# Supplementary Note: Sequence Edits in a Minibinder for Chitobiase

The target is Chitobiase from *Bacteroides*.

Target sequence: DTYTGFCIIKEGTKISKSGWEVLSFTTQEASGEGAGNGLAKCLIDGDTETFWHAKWQGGSDPLPYDIVIDMKQNIQIAQVELLPRGRGSNNPIKVVEFAASEDNVNWTPIGRFGFTNQDAALEYYVKSIKARYIRLTIPDDGGNSTVAAIRELDVKGTIINLEHHHHHH

Starting design, a 75-residue minibinder: SEDEQFEAKIQNILSFLENMPIEDLPENAKRFLKSVSLEQIKEVAKKFFDEEEVEEILKKVKEVLEEMEELEESQ

Modelled complex:
């Protein structure tokens, strides 16, 4: 018999970001990067031409920076991807951290990594847990500056259906 | 480039080992480390980490690889 109550962890498939929501952010550049750009929601809009940027116009906010995302579904997380702003841009991020949560209250660290402002996406193998919420952090102890930008965050993993009934058990 | 992405993946797994409990390292990361030569892992470690960090990271890498070898032998 096959258990249907278990999620088999796989090398991740990119999860659709349709319906995702940024619940909170420490900082964003609401005006200095042009209409519709610089905002925290750009991190999950699927548009690689936009990026979240930390506030810089009129002053900067102090580190650390957090962005909390509601993925709207429980996901067995396998990997996180970040698409940097890209080579040639002023984006000196050195270190990023991720945490994940089932309830937006109790958070589990799932990784702390280096960051290179390259053109290709950065793929991070993270601690694999079930979560609905993910938090990106630009920490204050990683040699980071107040200049930070990221085009996209993607999660790879498997969607978990908590209330899935078959014909019987 | 593909070489830079490959190197970055190694670097990221080594960062995990430096910053997270070794028991939290996911299976796909362990399999990737096993698929890469120890020499390449050493080169990446030396390139991106301090000398003291390199020694500790490589010790953890060897522990991971030994654990995987023991599990294979017990099957």

All structures here are computed models, and whether an edit strengthens or weakens binding is likewise a computational prediction that no measurement has confirmed.

## 1. S15E + N28H

The complex between the target and the S15E + N28H mutant is predicted to be far less tightly bound than that of the baseline, here the starting design. In the baseline, binder Ser15 on helix 1 lies against target Phe113, and binder Asn28 on helix 2 lies against target Tyr125. The model finds no dependable placement for the mutant. Glu15 would bring a charge to an aromatic surface, a plausible but unisolated cause. The baseline is unchanged.

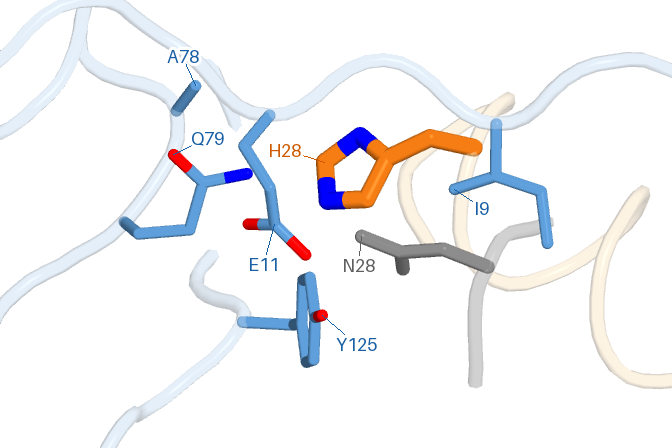
Close-up of N28H, with the old side chain in gray, the new one in orange, and the target's Ile9, Glu11, Ala78, Gln79 and Tyr125 in blue. The close-ups each come from a single predicted structure, whose polar contacts are dashed; only those that persist from model to model count as bonds in the text.

## 2. N28S + A29V

Swapped into the baseline, N28S + A29V is predicted to impair binding to the target severely. Both positions begin helix 2 of the binder, where Asn28 and Ala29 each touch target Tyr125. The edits shorten one side chain and enlarge its neighbor, and the mutant's pose cannot be trusted. A changed fit against Tyr125 may be responsible, though the two edits cannot be separated. The baseline stays as it was.

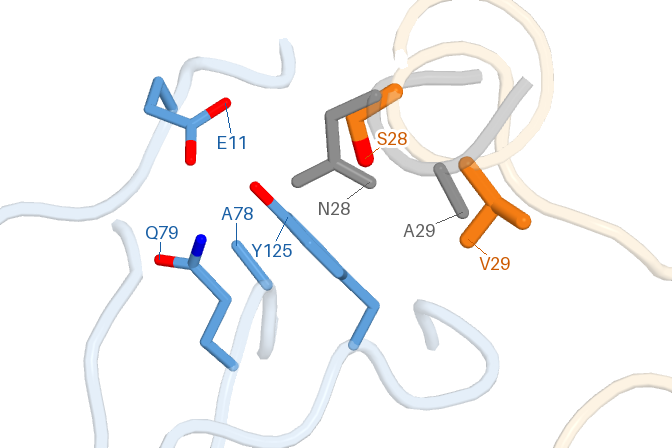
Close-up of N28S and A29V, the mutant laid onto the earlier design's pose, with target residues Glu11, Ala78, Gln79 and Tyr125.

## 3. F16L + A29P

The binder bearing F16L + A29P is predicted to stick to the target much worse than the baseline. Binder Phe16, on helix 1, spans target Phe113, Val126 and Lys127, while Ala29 on helix 2 meets Tyr125. Leu16 remains nonpolar but loses the aromatic ring, and Pro29 places a residue that tends to disrupt helices within helix 2. That disruption is a likely contributor, but the model gives no reliable interface to check. Neither edit is kept.

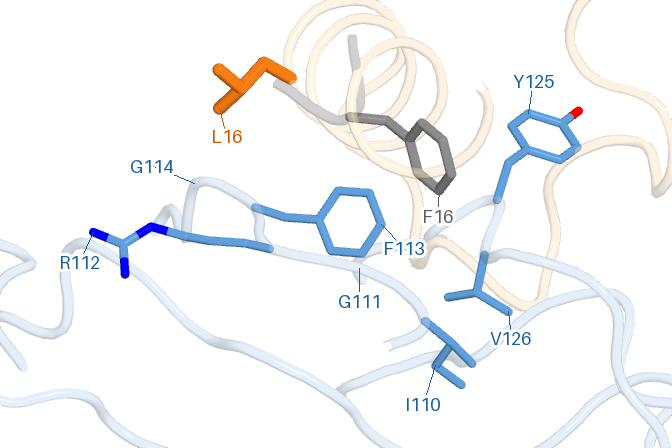
Close-up of F16L, the mutant laid onto the earlier design's pose, with target residues Ile110, Gly111, Arg112, Phe113, Gly114, Tyr125 and Val126.

## 4. K9R + P26Y

In the presence of K9R + P26Y, predicted binding to the target appears greatly diminished. Binder Lys9 on helix 1 rests on target Tyr125, and Pro26, in the loop between the helices, touches Tyr125 and Val126. Arg9 keeps the positive charge, so charge loss cannot explain the result. Tyr26 is much bulkier than proline and may crowd the loop, but the mutant has no settled pose to confirm this. The baseline is retained.

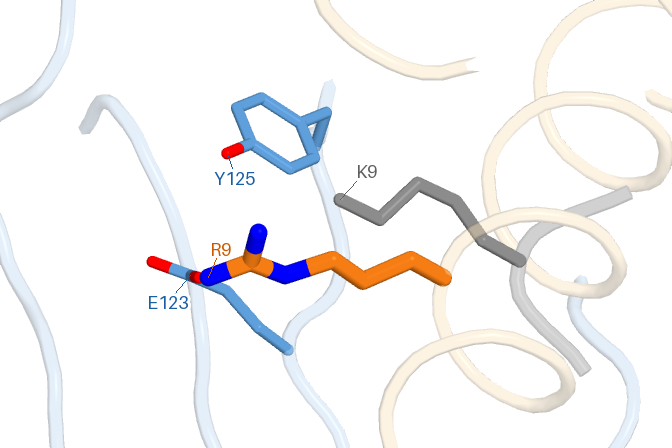
Close-up of K9R, with target residues Glu123 and Tyr125.

## 5. D24W + P26W

D24W + P26W is, by prediction, a large loss for binding. Both edits fall in the binder's loop. Asp24 forms a salt bridge with target Lys127, and Pro26 lies against Tyr125 and Val126. Trp24 cannot supply the negative charge that pairs with Lys127, which probably hurts, although Trp26 also adds considerable bulk. The modelled pose is too uncertain to apportion the loss. The baseline does not change.

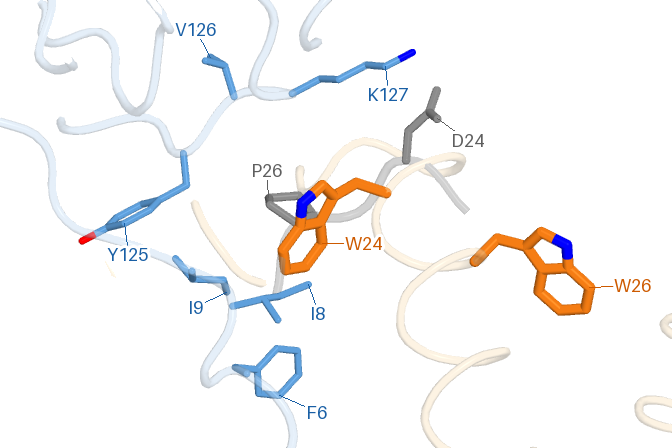
Close-up of D24W and P26W, with target residues Phe6, Ile8, Ile9, Tyr125, Val126 and Lys127.

## 6. N19Q + D24S

The N19Q + D24S mutant is modelled as engaging the target far less strongly than the baseline does. Binder Asn19, near the end of helix 1, lies against target Arg112, and Gln19 would retain the amide on a longer side chain. Ser24, by contrast, removes the charge that Asp24 offers Lys127. Losing that salt bridge is the simpler suspect, but no convincing pose emerges and the pair is not separated here. Both edits are dropped.

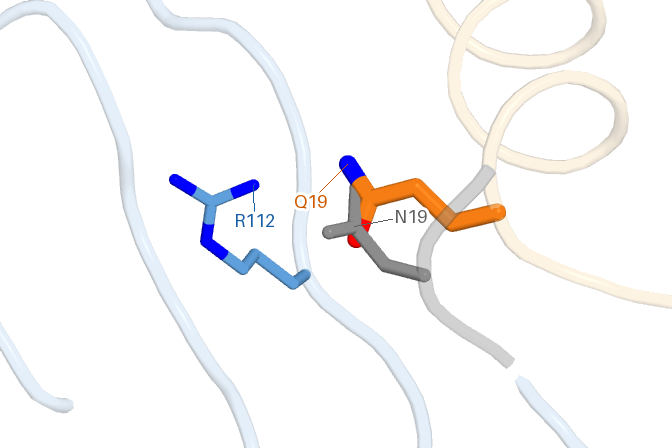
Close-up of N19Q, with target residue Arg112.

## 7. F6L + N19Q

The complex between the target and the F6L + N19Q mutant is predicted to be far more tightly bound than that of the baseline. Gln19 still lies against target Arg112 and now also hydrogen-bonds to that residue's backbone, perhaps because its side chain is longer. Position 6, on helix 1, has no steady target contact before or after, so the contacts do not reveal what Leu6 contributes. The pose shifts as well: binder Asn12 exchanges a hydrogen bond to the Glu123 backbone for one to the Tyr125 backbone. Leu6 and Gln19 both enter the new baseline.

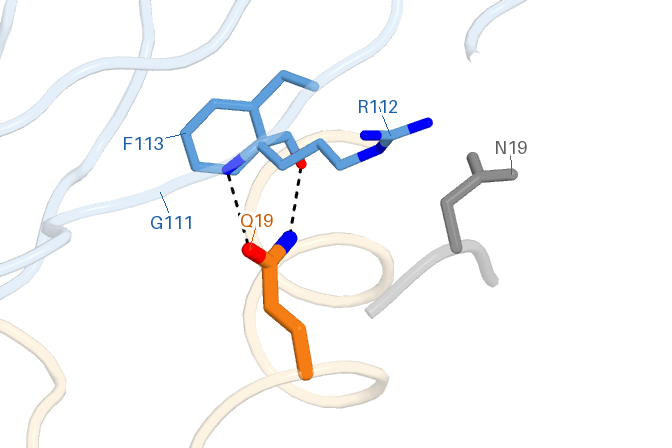
Close-up of N19Q, the old binder laid onto the new pose, with target residues Gly111, Arg112 and Phe113.

## 8. F16M + N28I

Swapped into the new baseline, F16M + N28I is predicted to impair binding to the target severely. Binder Phe16 now covers target Phe113, Tyr125, Val126 and Lys127, while Asn28 hydrogen-bonds to Gln79 and touches Tyr125. Met16 is nonpolar but not aromatic; Ile28 cannot make a side-chain hydrogen bond to Gln79. That lost polarity may matter, yet the mutant's placement is unreliable and the edits are not isolated. The baseline carries on unchanged.

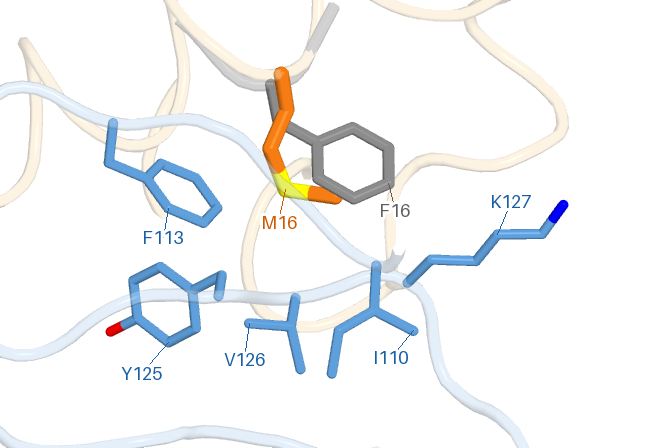
Close-up of F16M, with target residues Ile110, Phe113, Tyr125, Val126 and Lys127.

## 9. A29V + S35F

The binder bearing A29V + S35F is predicted to stick to the target much worse than the baseline. Ala29 sits against target Tyr125, whereas Ser35, farther along helix 2, makes only marginal contact with Tyr3. Val29 is larger than alanine, and Phe35 replaces a small polar residue with a large aromatic one. Extra bulk at either position could upset the fit, but the model offers no firm pose to decide between them. Both edits are discarded.

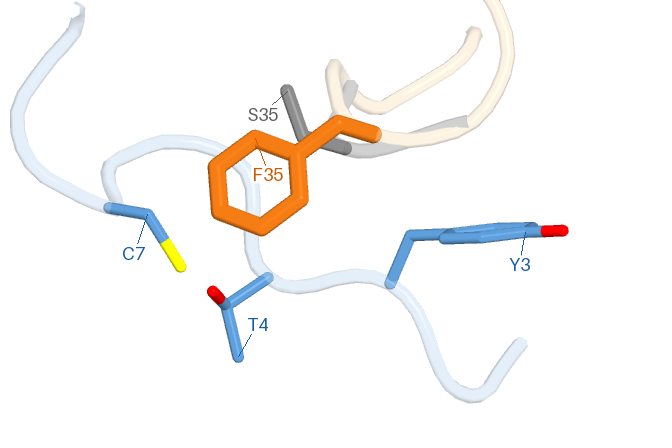
Close-up of S35F, the mutant laid onto the earlier design's pose, with target residues Tyr3, Thr4 and Cys7.

## 10. N12Q + V36S

In the presence of N12Q + V36S, predicted binding to the target appears greatly diminished. Binder Asn12, on helix 1, touches target Tyr124 and Tyr125 and hydrogen-bonds to the Tyr125 backbone. Gln12 has the same amide on a longer side chain, which may not fit the same space. Val36, in a loop, only grazes Tyr3, so its contacts say little about the effect of Ser36. The mutant's pose is unresolved, and the baseline remains.

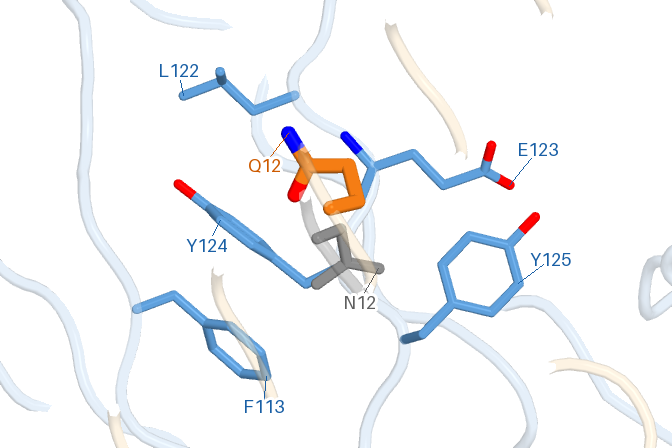
Close-up of N12Q, with target residues Phe113, Leu122, Glu123, Tyr124 and Tyr125.

## 11. F16V + M20F

F16V + M20F is, by prediction, a clear gain for binding. Val16 keeps the baseline's contacts with target Phe113, Tyr125 and Val126 but gives up Lys127. In the adjoining loop, Met20 touches Ile110 and Lys127; Phe20 holds both and adds Pro109 and Gly111. The larger aromatic side chain probably covers more of this surface, though the gain belongs to the pair. Binder Pro26 also picks up Ser128. Val16 and Phe20 join Leu6 and Gln19 in the new baseline.

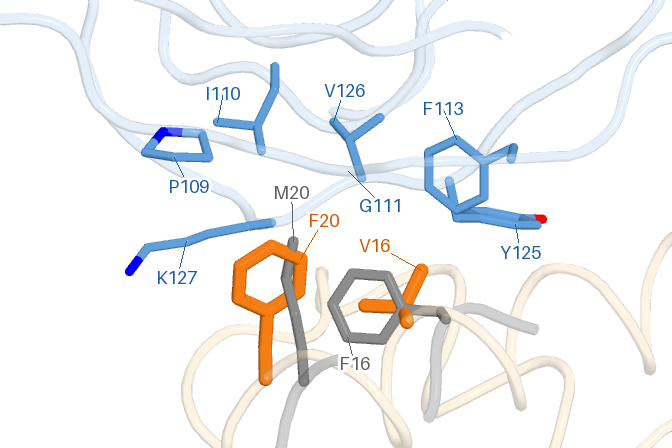
Close-up of F16V and M20F, with target residues Pro109, Ile110, Gly111, Phe113, Tyr125, Val126 and Lys127.

## 12. K9V + Q19R

The K9V + Q19R mutant is modelled as engaging the target far less strongly than the baseline does. Binder Lys9 lies against target Tyr125, and Gln19 both touches Arg112 and hydrogen-bonds to its backbone. Val9 is shorter and uncharged, while Arg19 sets a positive charge near another arginine. Repulsion there is a reasonable suspicion, but the mutant lacks a credible pose and either edit could be at fault. Lys9 and Gln19 stay.

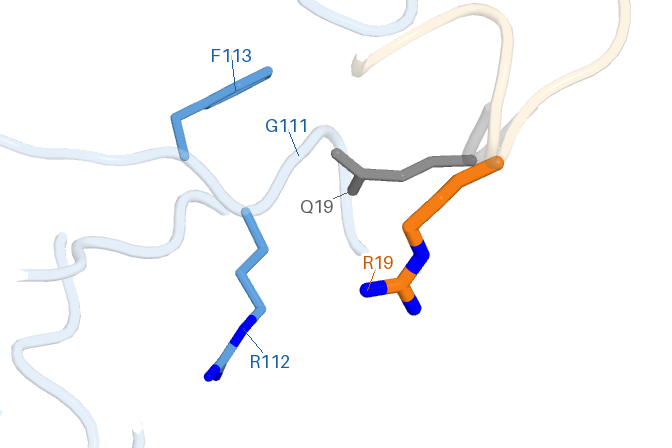
Close-up of Q19R, the mutant laid onto the earlier design's pose, with target residues Gly111, Arg112 and Phe113.

## 13. N12I + D24Q

The complex between the target and the N12I + D24Q mutant is predicted to be far less tightly bound than that of the baseline. The binder adopts a different pose. Ile12 touches target Phe6 and Tyr125 but loses Asn12's hydrogen bond to the Tyr125 backbone. Gln24 has no steady contact, whereas Asp24 had a salt bridge with Lys127 and a backbone hydrogen bond with Ser128. Loss of these polar links likely contributes, in unknown shares. The baseline holds.

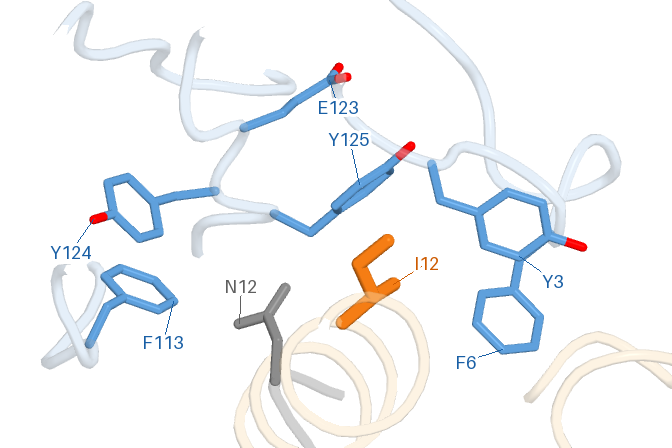
Close-up of N12I, with target residues Tyr3, Phe6, Phe113, Glu123, Tyr124 and Tyr125.

## 14. V16A + A29S

Swapped into the baseline, V16A + A29S is predicted to impair binding to the target severely. Val16 reaches target Phe113, Tyr125 and Val126; the smaller Ala16 retains only Phe113, a loss of nonpolar contact that probably costs binding. Ser29 still meets Tyr125, as Ala29 did, so its contact gives no obvious explanation. Binder Asn12 also loses its contacts with Tyr125 and hydrogen-bonds to the Glu123 backbone instead. Neither edit is adopted.

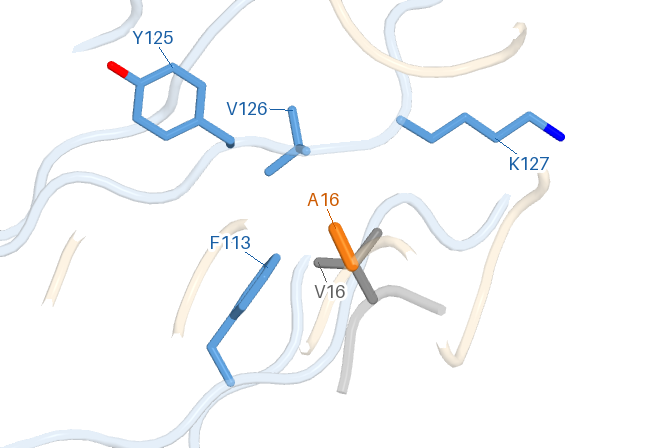
Close-up of V16A, with target residues Phe113, Tyr125, Val126 and Lys127.

## 15. F20A + E27K

The binder bearing F20A + E27K is predicted to stick to the target much worse than the baseline. Binder Phe20 covers target Pro109, Ile110, Gly111 and Lys127, and alanine is too small to replace that aromatic surface, a likely source of harm. Glu27, on helix 2, has no steady target contact, so the effect of reversing its charge is unclear. The mutant's pose is not dependable, and the baseline keeps Phe20 and Glu27.

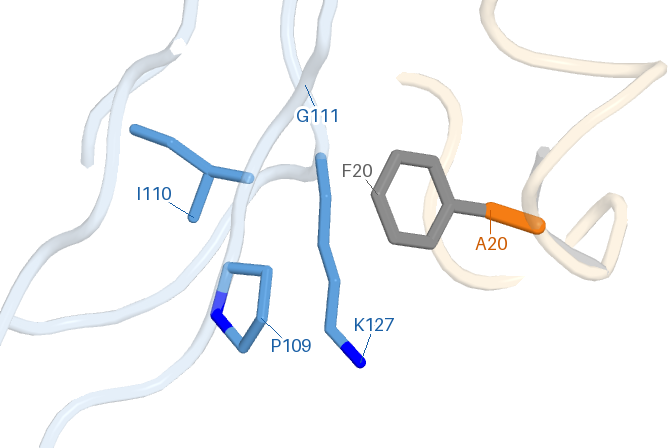
Close-up of F20A, the mutant laid onto the earlier design's pose, with target residues Pro109, Ile110, Gly111 and Lys127.

## 16. V16F + Q19E

In the presence of V16F + Q19E, predicted binding to the target appears greatly diminished. Phe16 regains target Lys127 but loses Tyr125. Glu19 still touches Arg112 and hydrogen-bonds to its backbone, and it adds Gly111. Elsewhere, binder Phe20 loses Pro109 and Pro26 loses Ser128. The bulkier Phe16 may fit poorly beside Phe20, but the contacts alone do not account for so large a drop. The baseline keeps Val16 and Gln19.

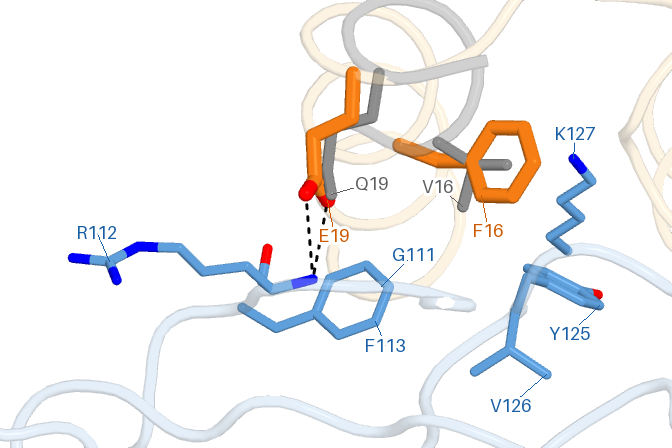
Close-up of V16F and Q19E, with target residues Gly111, Arg112, Phe113, Tyr125, Val126 and Lys127.

## 17. V16F + N28D

V16F + N28D is, by prediction, a large loss for binding. Phe16 keeps all of Val16's target contacts and adds Lys127, yet Phe20 again loses Pro109. Asn28 had hydrogen-bonded to target Gln79 and touched Tyr125; Asp28 instead forms a hydrogen bond to Glu11 through its own backbone. Its negative charge lies close to that of Glu11, and this repulsion is a probable penalty, though V16F may share the blame. The baseline is kept.

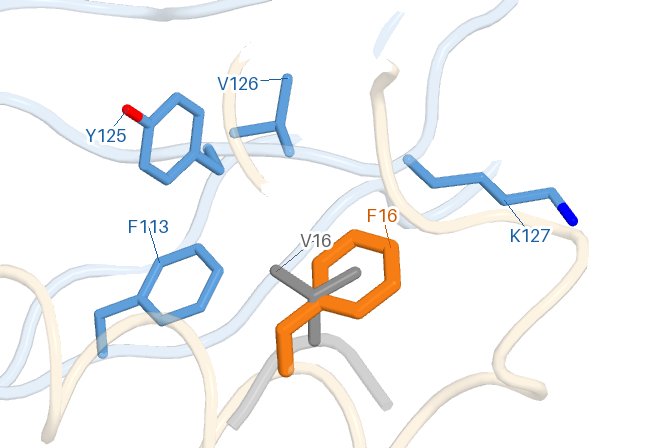
Close-up of V16F, with target residues Phe113, Tyr125, Val126 and Lys127.

## 18. V16E + P26I

The V16E + P26I mutant is modelled as engaging the target far less strongly than the baseline does. Val16 occupies a largely nonpolar patch of target Phe113, Tyr125 and Val126, where a charged glutamate is probably unwelcome. Pro26 touches Ala78, Tyr125 and Ser128; Ile26 is also nonpolar but lacks proline's rigid ring. With no trustworthy pose, the two effects cannot be divided. The baseline retains Val16 and Pro26.

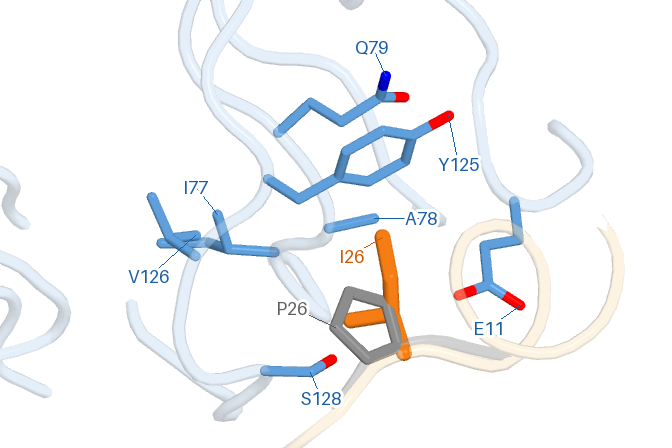
Close-up of P26I, the mutant laid onto the earlier design's pose, with target residues Glu11, Ile77, Ala78, Gln79, Tyr125, Val126 and Ser128.

## Overall best design

The overall best is the F16V + M20F mutant from trial 11, which also carries F6L and N19Q. It is predicted to bind far more tightly than the starting design, through a confidently modelled interface.

Final sequence: SEDEQLEAKIQNILSVLEQFPIEDLPENAKRFLKSVSLEQIKEVAKKFFDEEEVEEILKKVKEVLEEMEELEESQ

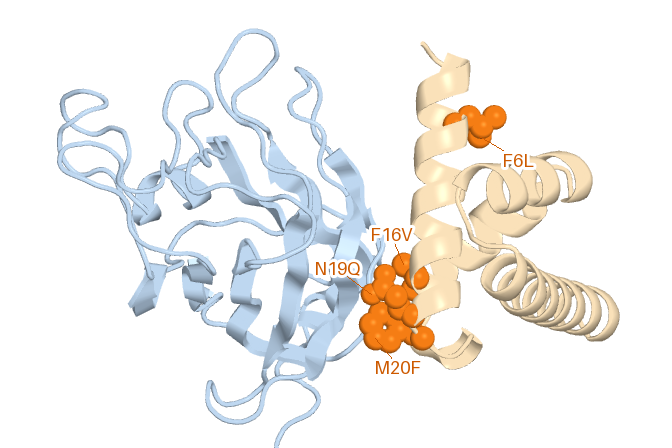
The whole final complex, with the target in pale blue, the binder in pale orange, and the side chains that differ from the start as orange spheres.

## What this target wants from a binder

The predictions favor a nonpolar center flanked by specific polar contacts. At binder position 16, valine suits target Phe113, Tyr125 and Val126 when Phe20 is alongside; alanine, glutamate and a return to phenylalanine all accompany large losses. At position 20, a large aromatic side chain is favored over Pro109, Ile110, Gly111 and Lys127.

Around this center, the predictions favor Gln19 at Arg112, Asn12 at the Tyr125 backbone, Asp24 opposite Lys127, and Asn28 near Gln79. Lys9, Pro26 and Ala29 complete the contacts around Tyr125, and every replacement tried at these three positions belongs to a losing pair. Gln19 itself appears in both a losing and a winning pair, so its partners matter.

The predictions advise against removing the acid at position 24, placing a negative charge near Glu11, or enlarging the small residues that face Tyr125. These lessons remain tentative because every mutant combines two edits, and the benefit of F6L, which has no steady target contact, is unexplained.